Tuning a nanobody against an Ignicoccus SHSP domain-containing protein

An arginine stands out among the acidic side chains and valines of one site on an SHSP domain-containing protein from Ignicoccus, the target of a 118-residue nanobody. All structures and outcomes here are computed rather than measured, so real binding may differ.

Target sequence: MVRVSPNGKAEPLHTVFDLPDRVEILIDLPLADEKSLTVSLYQKTLKVRAKLREKILIGGYEVEEYVKIMKIPEDVDEEYELEIVNREGPIVVIVFPKAARP

Starting binder: EVQLQESGGGLVQAGGSLRLSCAASGSTSRIIGMGWYRQAPGKQREVVAVIYSKGKIFYVDSVKGRFTISRDNAKNTVYLQMNSLKPEDTAVYYCNVLILRYGLYYEWGKGTLVTVSS

Computed backbone of the complex, before any changes:
Amino acid sequence: MVRVSPNGKAEPLHTVFDLPDRVEILIDLPLADEKSLTVSLYQKTLKVRAKLREKILIGGYEVEEYVKIMKIPEDVDEEYELEIVNREGPIVVIVFPKAARP
Amino acid sequence: EVQLQESGGGLVQAGGSLRLSCAASGSTSRIIGMGWYRQAPGKQREVVAVIYSKGKIFYVDSVKGRFTISRDNAKNTVYLQMNSLKPEDTAVYYCNVLILRYGLYYEWGKGTLVTVSS
């Protein structure tokens, strides 16, 4: 269930796969404008934002933006790979290799 | 579509060395990681080593210091240098590529058998 708030933001659904050598994060952003996608990582906190192509009602609230904030595991490398899947109903895939011992 | 061609397996005495190679061909521009998994009889397939496109390397603990993964980007070929081999390393070794294009998916090689005799 998508969580919504009165400030026009919704928290998108996500799935995390924790594998021996990497973490894979999938974030479902239906109706989002892929050109508006932003991803930032600071102090192991991932923030993903995307504007919807048009405002929609979810649970009685007008929603115009997805915002996902999540802590990433301590054992991953912060240099990640990212790809947008299905550009019309985007799913963002983010791959964090596990932290290498240099 | 990506196709994988593995080579380098065989029979070797404990303490010996082998070098595995895996060449990737086809639509290789979206490969974000290449690596090796192994499966011993009666066990689940396990990751051995992965080299990511940005240069980060993962090894399973049991092979650290003995195995070295490397990649030739011009040839889209990954290598696994296996030194100080033990009977416990006996397995079918599978090349694997991680592809991030319109989705996240894996391509697997057919596997090459490594047998380490004591």

Numbering is sequential along each chain, with no antibody scheme. That arginine is the target's R22, and the site's strands also carry E24, E81, L82, E83, V85, V93, V95 and P97. Its loops supply P20, D21, E79, Y80, K98, A99 and A100. Each round makes substitutions in the best binder so far, called the baseline.

Q: In round 1, is K54R predicted to hurt or help binding?

A: Neither, so the baseline stays. In CDR2, K54 hydrogen-bonds to the backbone of target Y80 and rests against E81. Arginine only grazes the target's E79 and E81, which suggests that the lysine's contacts are dispensable here.

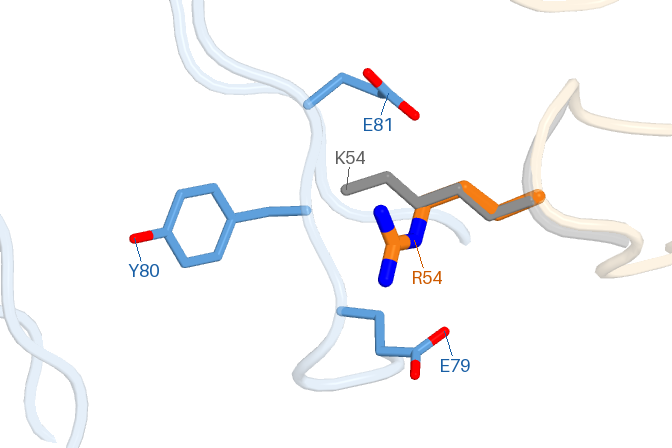
K54R beside target E79, Y80 and E81, with the old side chain gray, the new one orange and target residues blue. These views use one predicted model apiece and draw its polar contacts as dashes; the text goes by what most predictions agree on, which may be fewer bonds.

Q: In round 2, is predicted binding diminished by Y102L with G103D?

A: No, it is about the same, and neither is kept. These CDR3 positions skim target V85 before and after, so they probably have little to gain or lose.

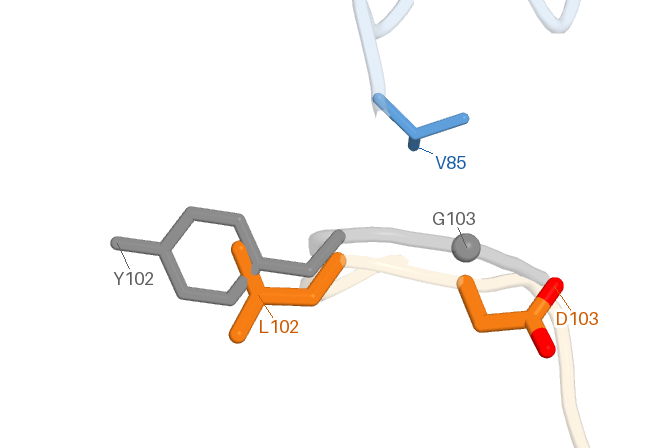
Y102L and G103D beside target V85.

Q: In round 3, is predicted binding lost with Y52K?

A: Yes, it declines sharply. In CDR2, Y52 hydrogen-bonds to target D21 and lies against R22 and P97. The variant cannot be placed reliably, but a flexible, charged lysine is plausibly a poor replacement for a ring beside the target's arginine.

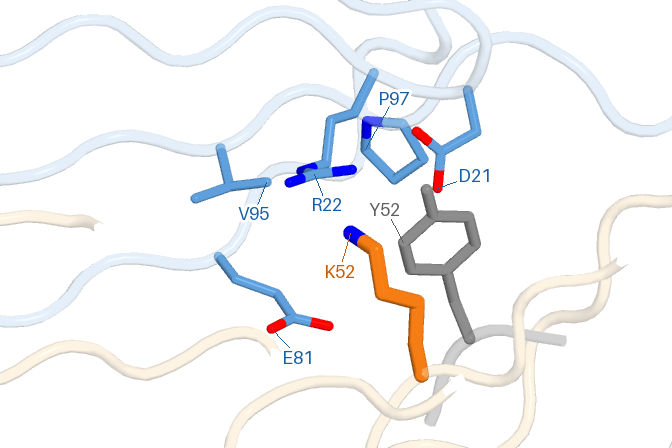
Y52K with target D21, R22, E81, V95 and P97.

Q: In round 4, is predicted binding up, down or flat after Y52W with Y106D?

A: Up by a wide margin, and this becomes the baseline. W52 gives up the tyrosine's hydrogen bonds but lies against target D21, R22 and P97. In CDR3, D106 loses hydrogen bonds to target R22 and E24 and only brushes R22. Elsewhere, framework V47 reaches target D21, while binder K54 stops resting on target E81. The broader ring may cover its patch better, though neither substitution is tested alone.

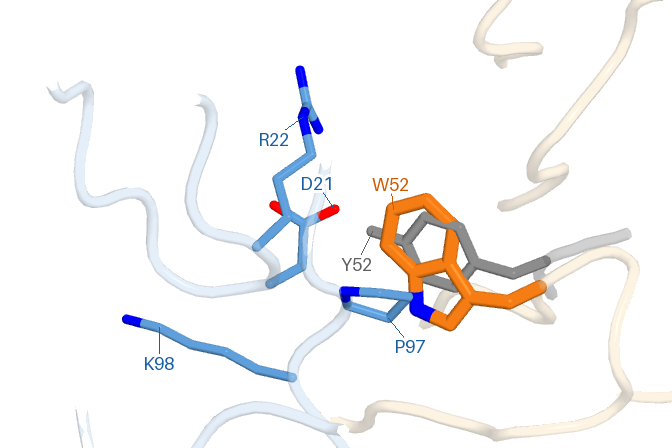
Y52W with target D21, R22, P97 and K98.

Q: In round 5, is L100E a gain, a loss or neutral for predicted binding?

A: A large loss. In CDR3, L100 nestles against target E81, L82, E83 and V93. The variant has no dependable modelled position, probably because it puts a negative charge between glutamates and removes a hydrophobic contact.

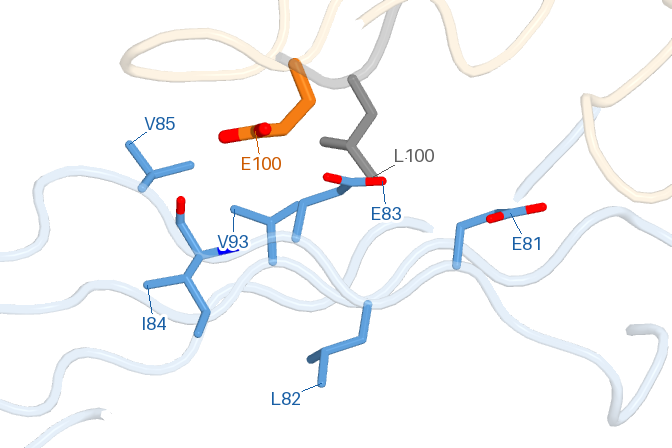
L100E with target E81, L82, E83, I84, V85 and V93.

Q: In round 6, is V50E with K54R expected to hurt or help binding?

A: It hurts greatly. In CDR2, V50 touches target D21. Glutamate there forms a salt bridge to target R22 but brings its charge close to D21. Meanwhile, R54 loses the lysine's bonds to target Y80 and E81. Since K54R alone is neutral in round 1, repulsion at position 50 is the likelier cause.

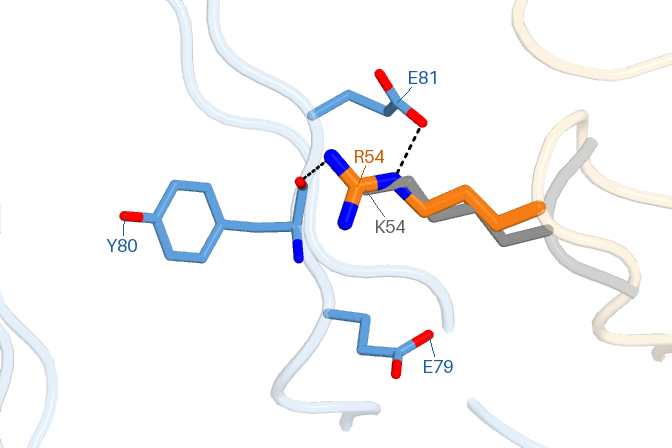
K54R with target E79, Y80 and E81.

Q: In round 7, is predicted binding diminished by I32L with L98A?

A: Yes, severely. I32 in CDR1 sits against target E81 and V95, and L98 in CDR3 leans on target R22. The variant has no trustworthy placement. Reshaping one hydrophobic side chain and shortening the other may spoil the fit, but their effects cannot be separated.

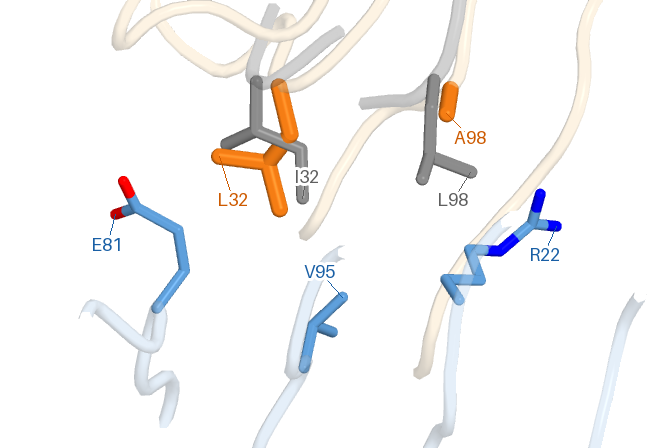
I32L and L98A with target R22, E81 and V95.

Q: In round 8, is predicted binding lost with F58L and Y102W?

A: Yes, it declines. In CDR2, F58 covers target P20 and D21, whereas leucine leaves P20 and meets D21, K98 and A99. W102 stays peripheral. New polar contacts elsewhere, including a salt bridge from binder D106 to target R22, do not compensate. Losing the ring against proline is a plausible cause, though it is not isolated.

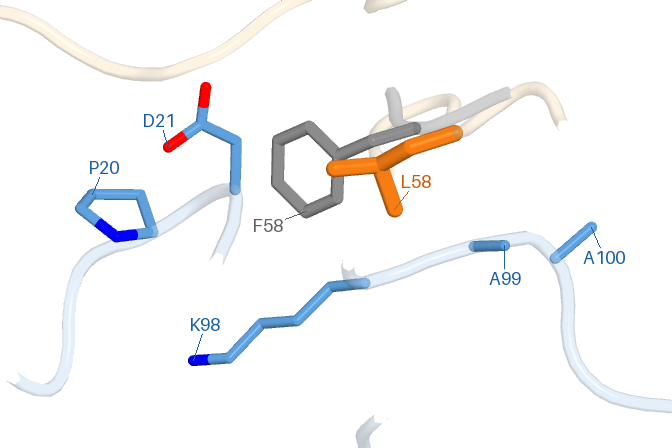
F58L with target P20, D21, K98, A99 and A100.

Q: In round 9, is predicted binding up, down or flat after K54R on the current baseline?

A: Flat, so lysine stays. Arginine keeps the contact with target E79 and the salt bridge to E81, but drops the hydrogen bond to Y80. This strengthens the case against V50E in round 6.

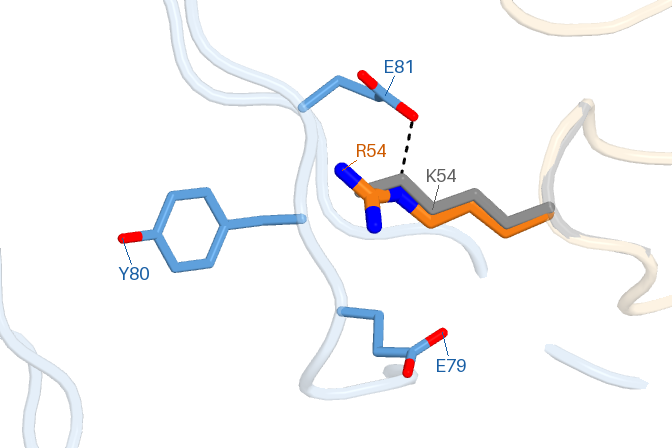
K54R with target E79, Y80 and E81.

Q: In round 10, is L104G a gain, a loss or neutral for predicted binding?

A: A heavy loss. In CDR3, L104 lies across target E24, V93 and V95. Glycine scarcely reaches V93, presumably leaving the valines uncovered and perhaps loosening the loop.

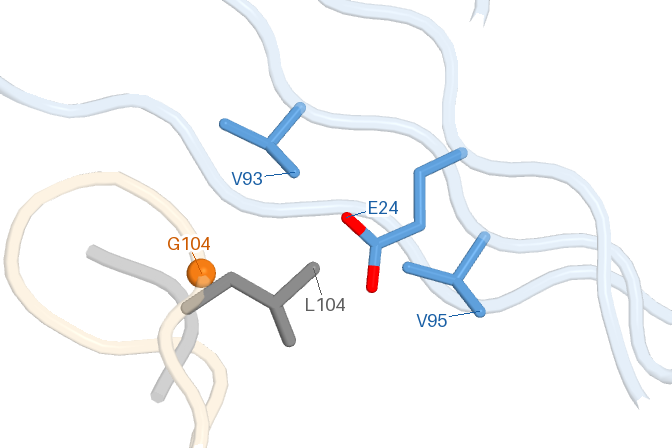
L104G with target E24, V93 and V95.

Q: In round 11, is L104F predicted to hurt or help binding?

A: It hurts badly. Phenylalanine meets target E24, V93 and V95 just as leucine does, so the contacts do not explain the result. Together with round 10, it suggests that leucine's size and shape matter.

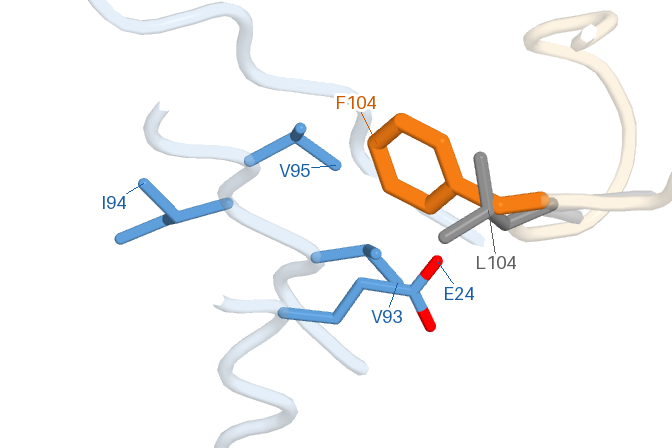
L104F with target E24, V93, I94 and V95.

Q: In round 12, is predicted binding diminished by L98S?

A: Yes, greatly. Serine hardly reaches target R22, and a new salt bridge to it from binder D106 does not make up the difference. The arginine seems to need a nonpolar neighbor here, which also fits round 7.

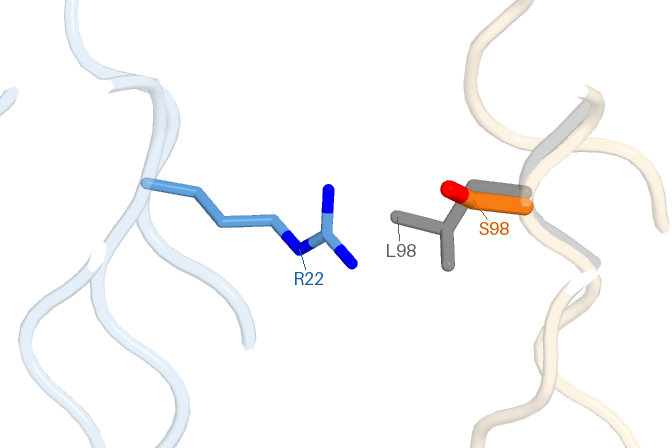
L98S beside target R22.

Q: In round 13, is predicted binding lost with I57L?

A: No, it is preserved, and the baseline is unchanged. Either side chain at this CDR2 position only grazes target A100. Binder Y37 gains a hydrogen bond to target R22 without evident benefit.

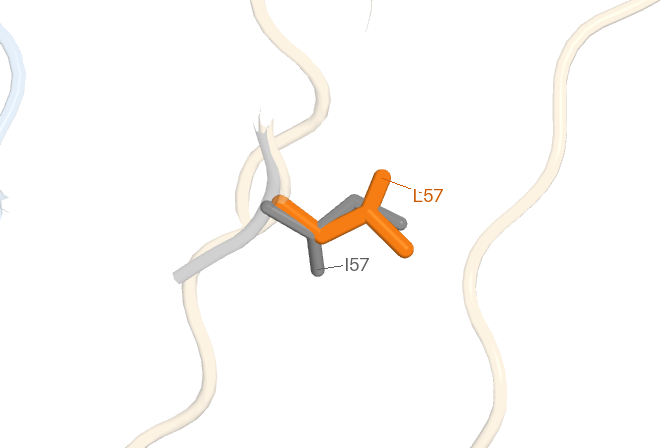
I57L, with no target residue near enough to draw.

Q: In round 14, is predicted binding up, down or flat after K56G?

A: Up, and this becomes the baseline. In CDR2, K56 rests against target D77, while glycine merely brushes A99. Binder K54 also settles against target E81 again. Glycine may let the loop seat itself better, although the contacts alone do not establish this.

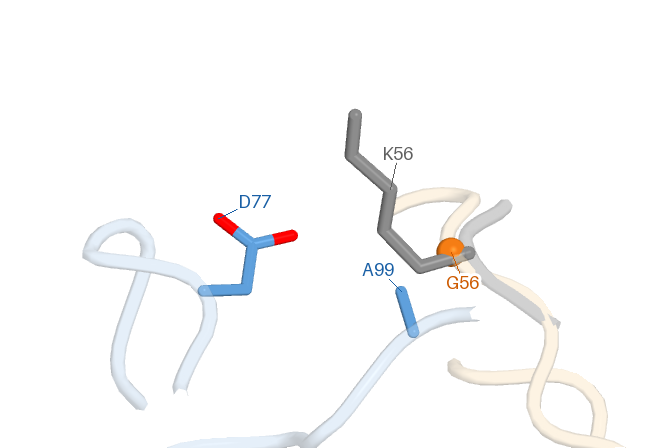
K56G with target D77 and A99.

Q: In round 15, is Y102G a gain, a loss or neutral for predicted binding?

A: Neutral, so it is not kept. The tyrosine's faint contacts with target E83 and V85 give way to a backbone hydrogen bond to E83. As in round 2, this side chain appears to matter little.

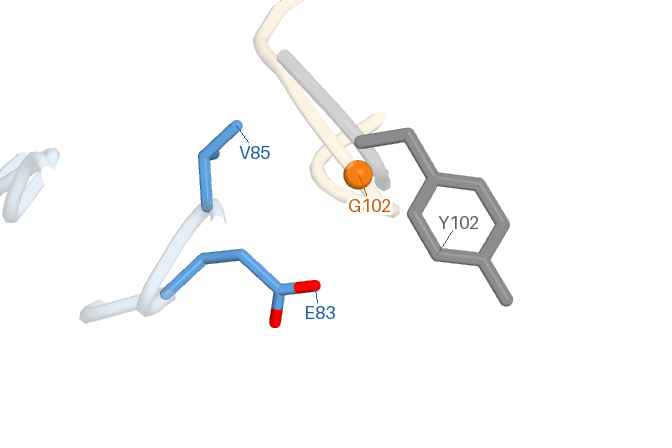
Y102G with target E83 and V85.

Q: In round 16, is F58R with R101H expected to hurt or help binding?

A: It hurts greatly. R58 still meets target D21 and K98, but trades the ring's contact with P20 for a hydrogen bond to that residue's backbone. In CDR3, R101 only skims target E83, whereas H101, Y102 and G103 bond to it through their backbones. However, binder V47 leaves target P20 and D21, and binder L104 leaves target V93. The lost packing may outweigh the new bonds, but neither substitution can be blamed alone.

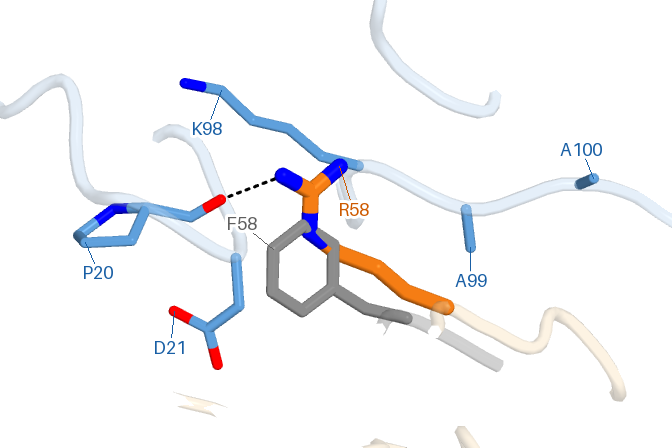
F58R with target P20, D21, K98, A99 and A100.

The best design is the baseline from round 14, carrying Y52W, Y106D and K56G. It is predicted to bind far better than the start, with moderate confidence in its modelled interface.

Final binder: EVQLQESGGGLVQAGGSLRLSCAASGSTSRIIGMGWYRQAPGKQREVVAVIWSKGGIFYVDSVKGRFTISRDNAKNTVYLQMNSLKPEDTAVYYCNVLILRYGLYDEWGKGTLVTVSS

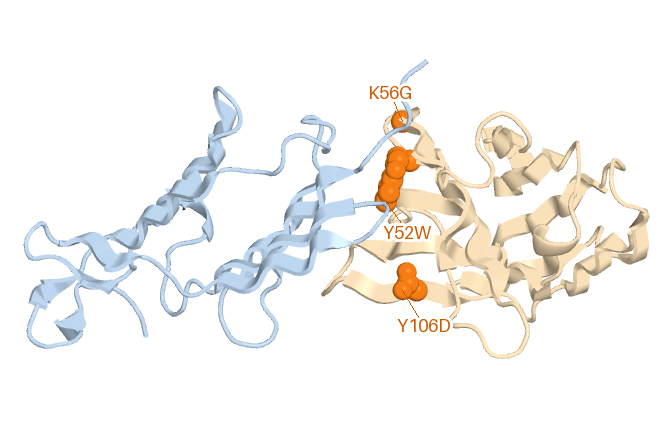
The final complex, with the target pale blue, the binder pale orange and side chains that differ from the start as orange spheres.

Against this target, the predictions favor well-fitted hydrophobic side chains, despite the site's many charges. In CDR3, that means leucine at 98 against target R22, at 100 against E81 through E83 and V93, and at 104 against E24, V93 and V95. In CDR2, they favor aromatic rings, with W52 on target D21, R22 and P97, and F58 on target P20. The evidence for W52, which arrives with D106, and for keeping F58 and I32 comes from paired substitutions. Glycine is favored over lysine at 56, while binder positions 54, 57, 102 and 103 tolerate some change.

The predictions disfavor acidic side chains at binder positions 50 and 100, beside the target's own acids, along with lysine at 52, serine at 98, and glycine or phenylalanine at 104. They also discourage giving up snug nonpolar contact for an extra hydrogen bond or salt bridge.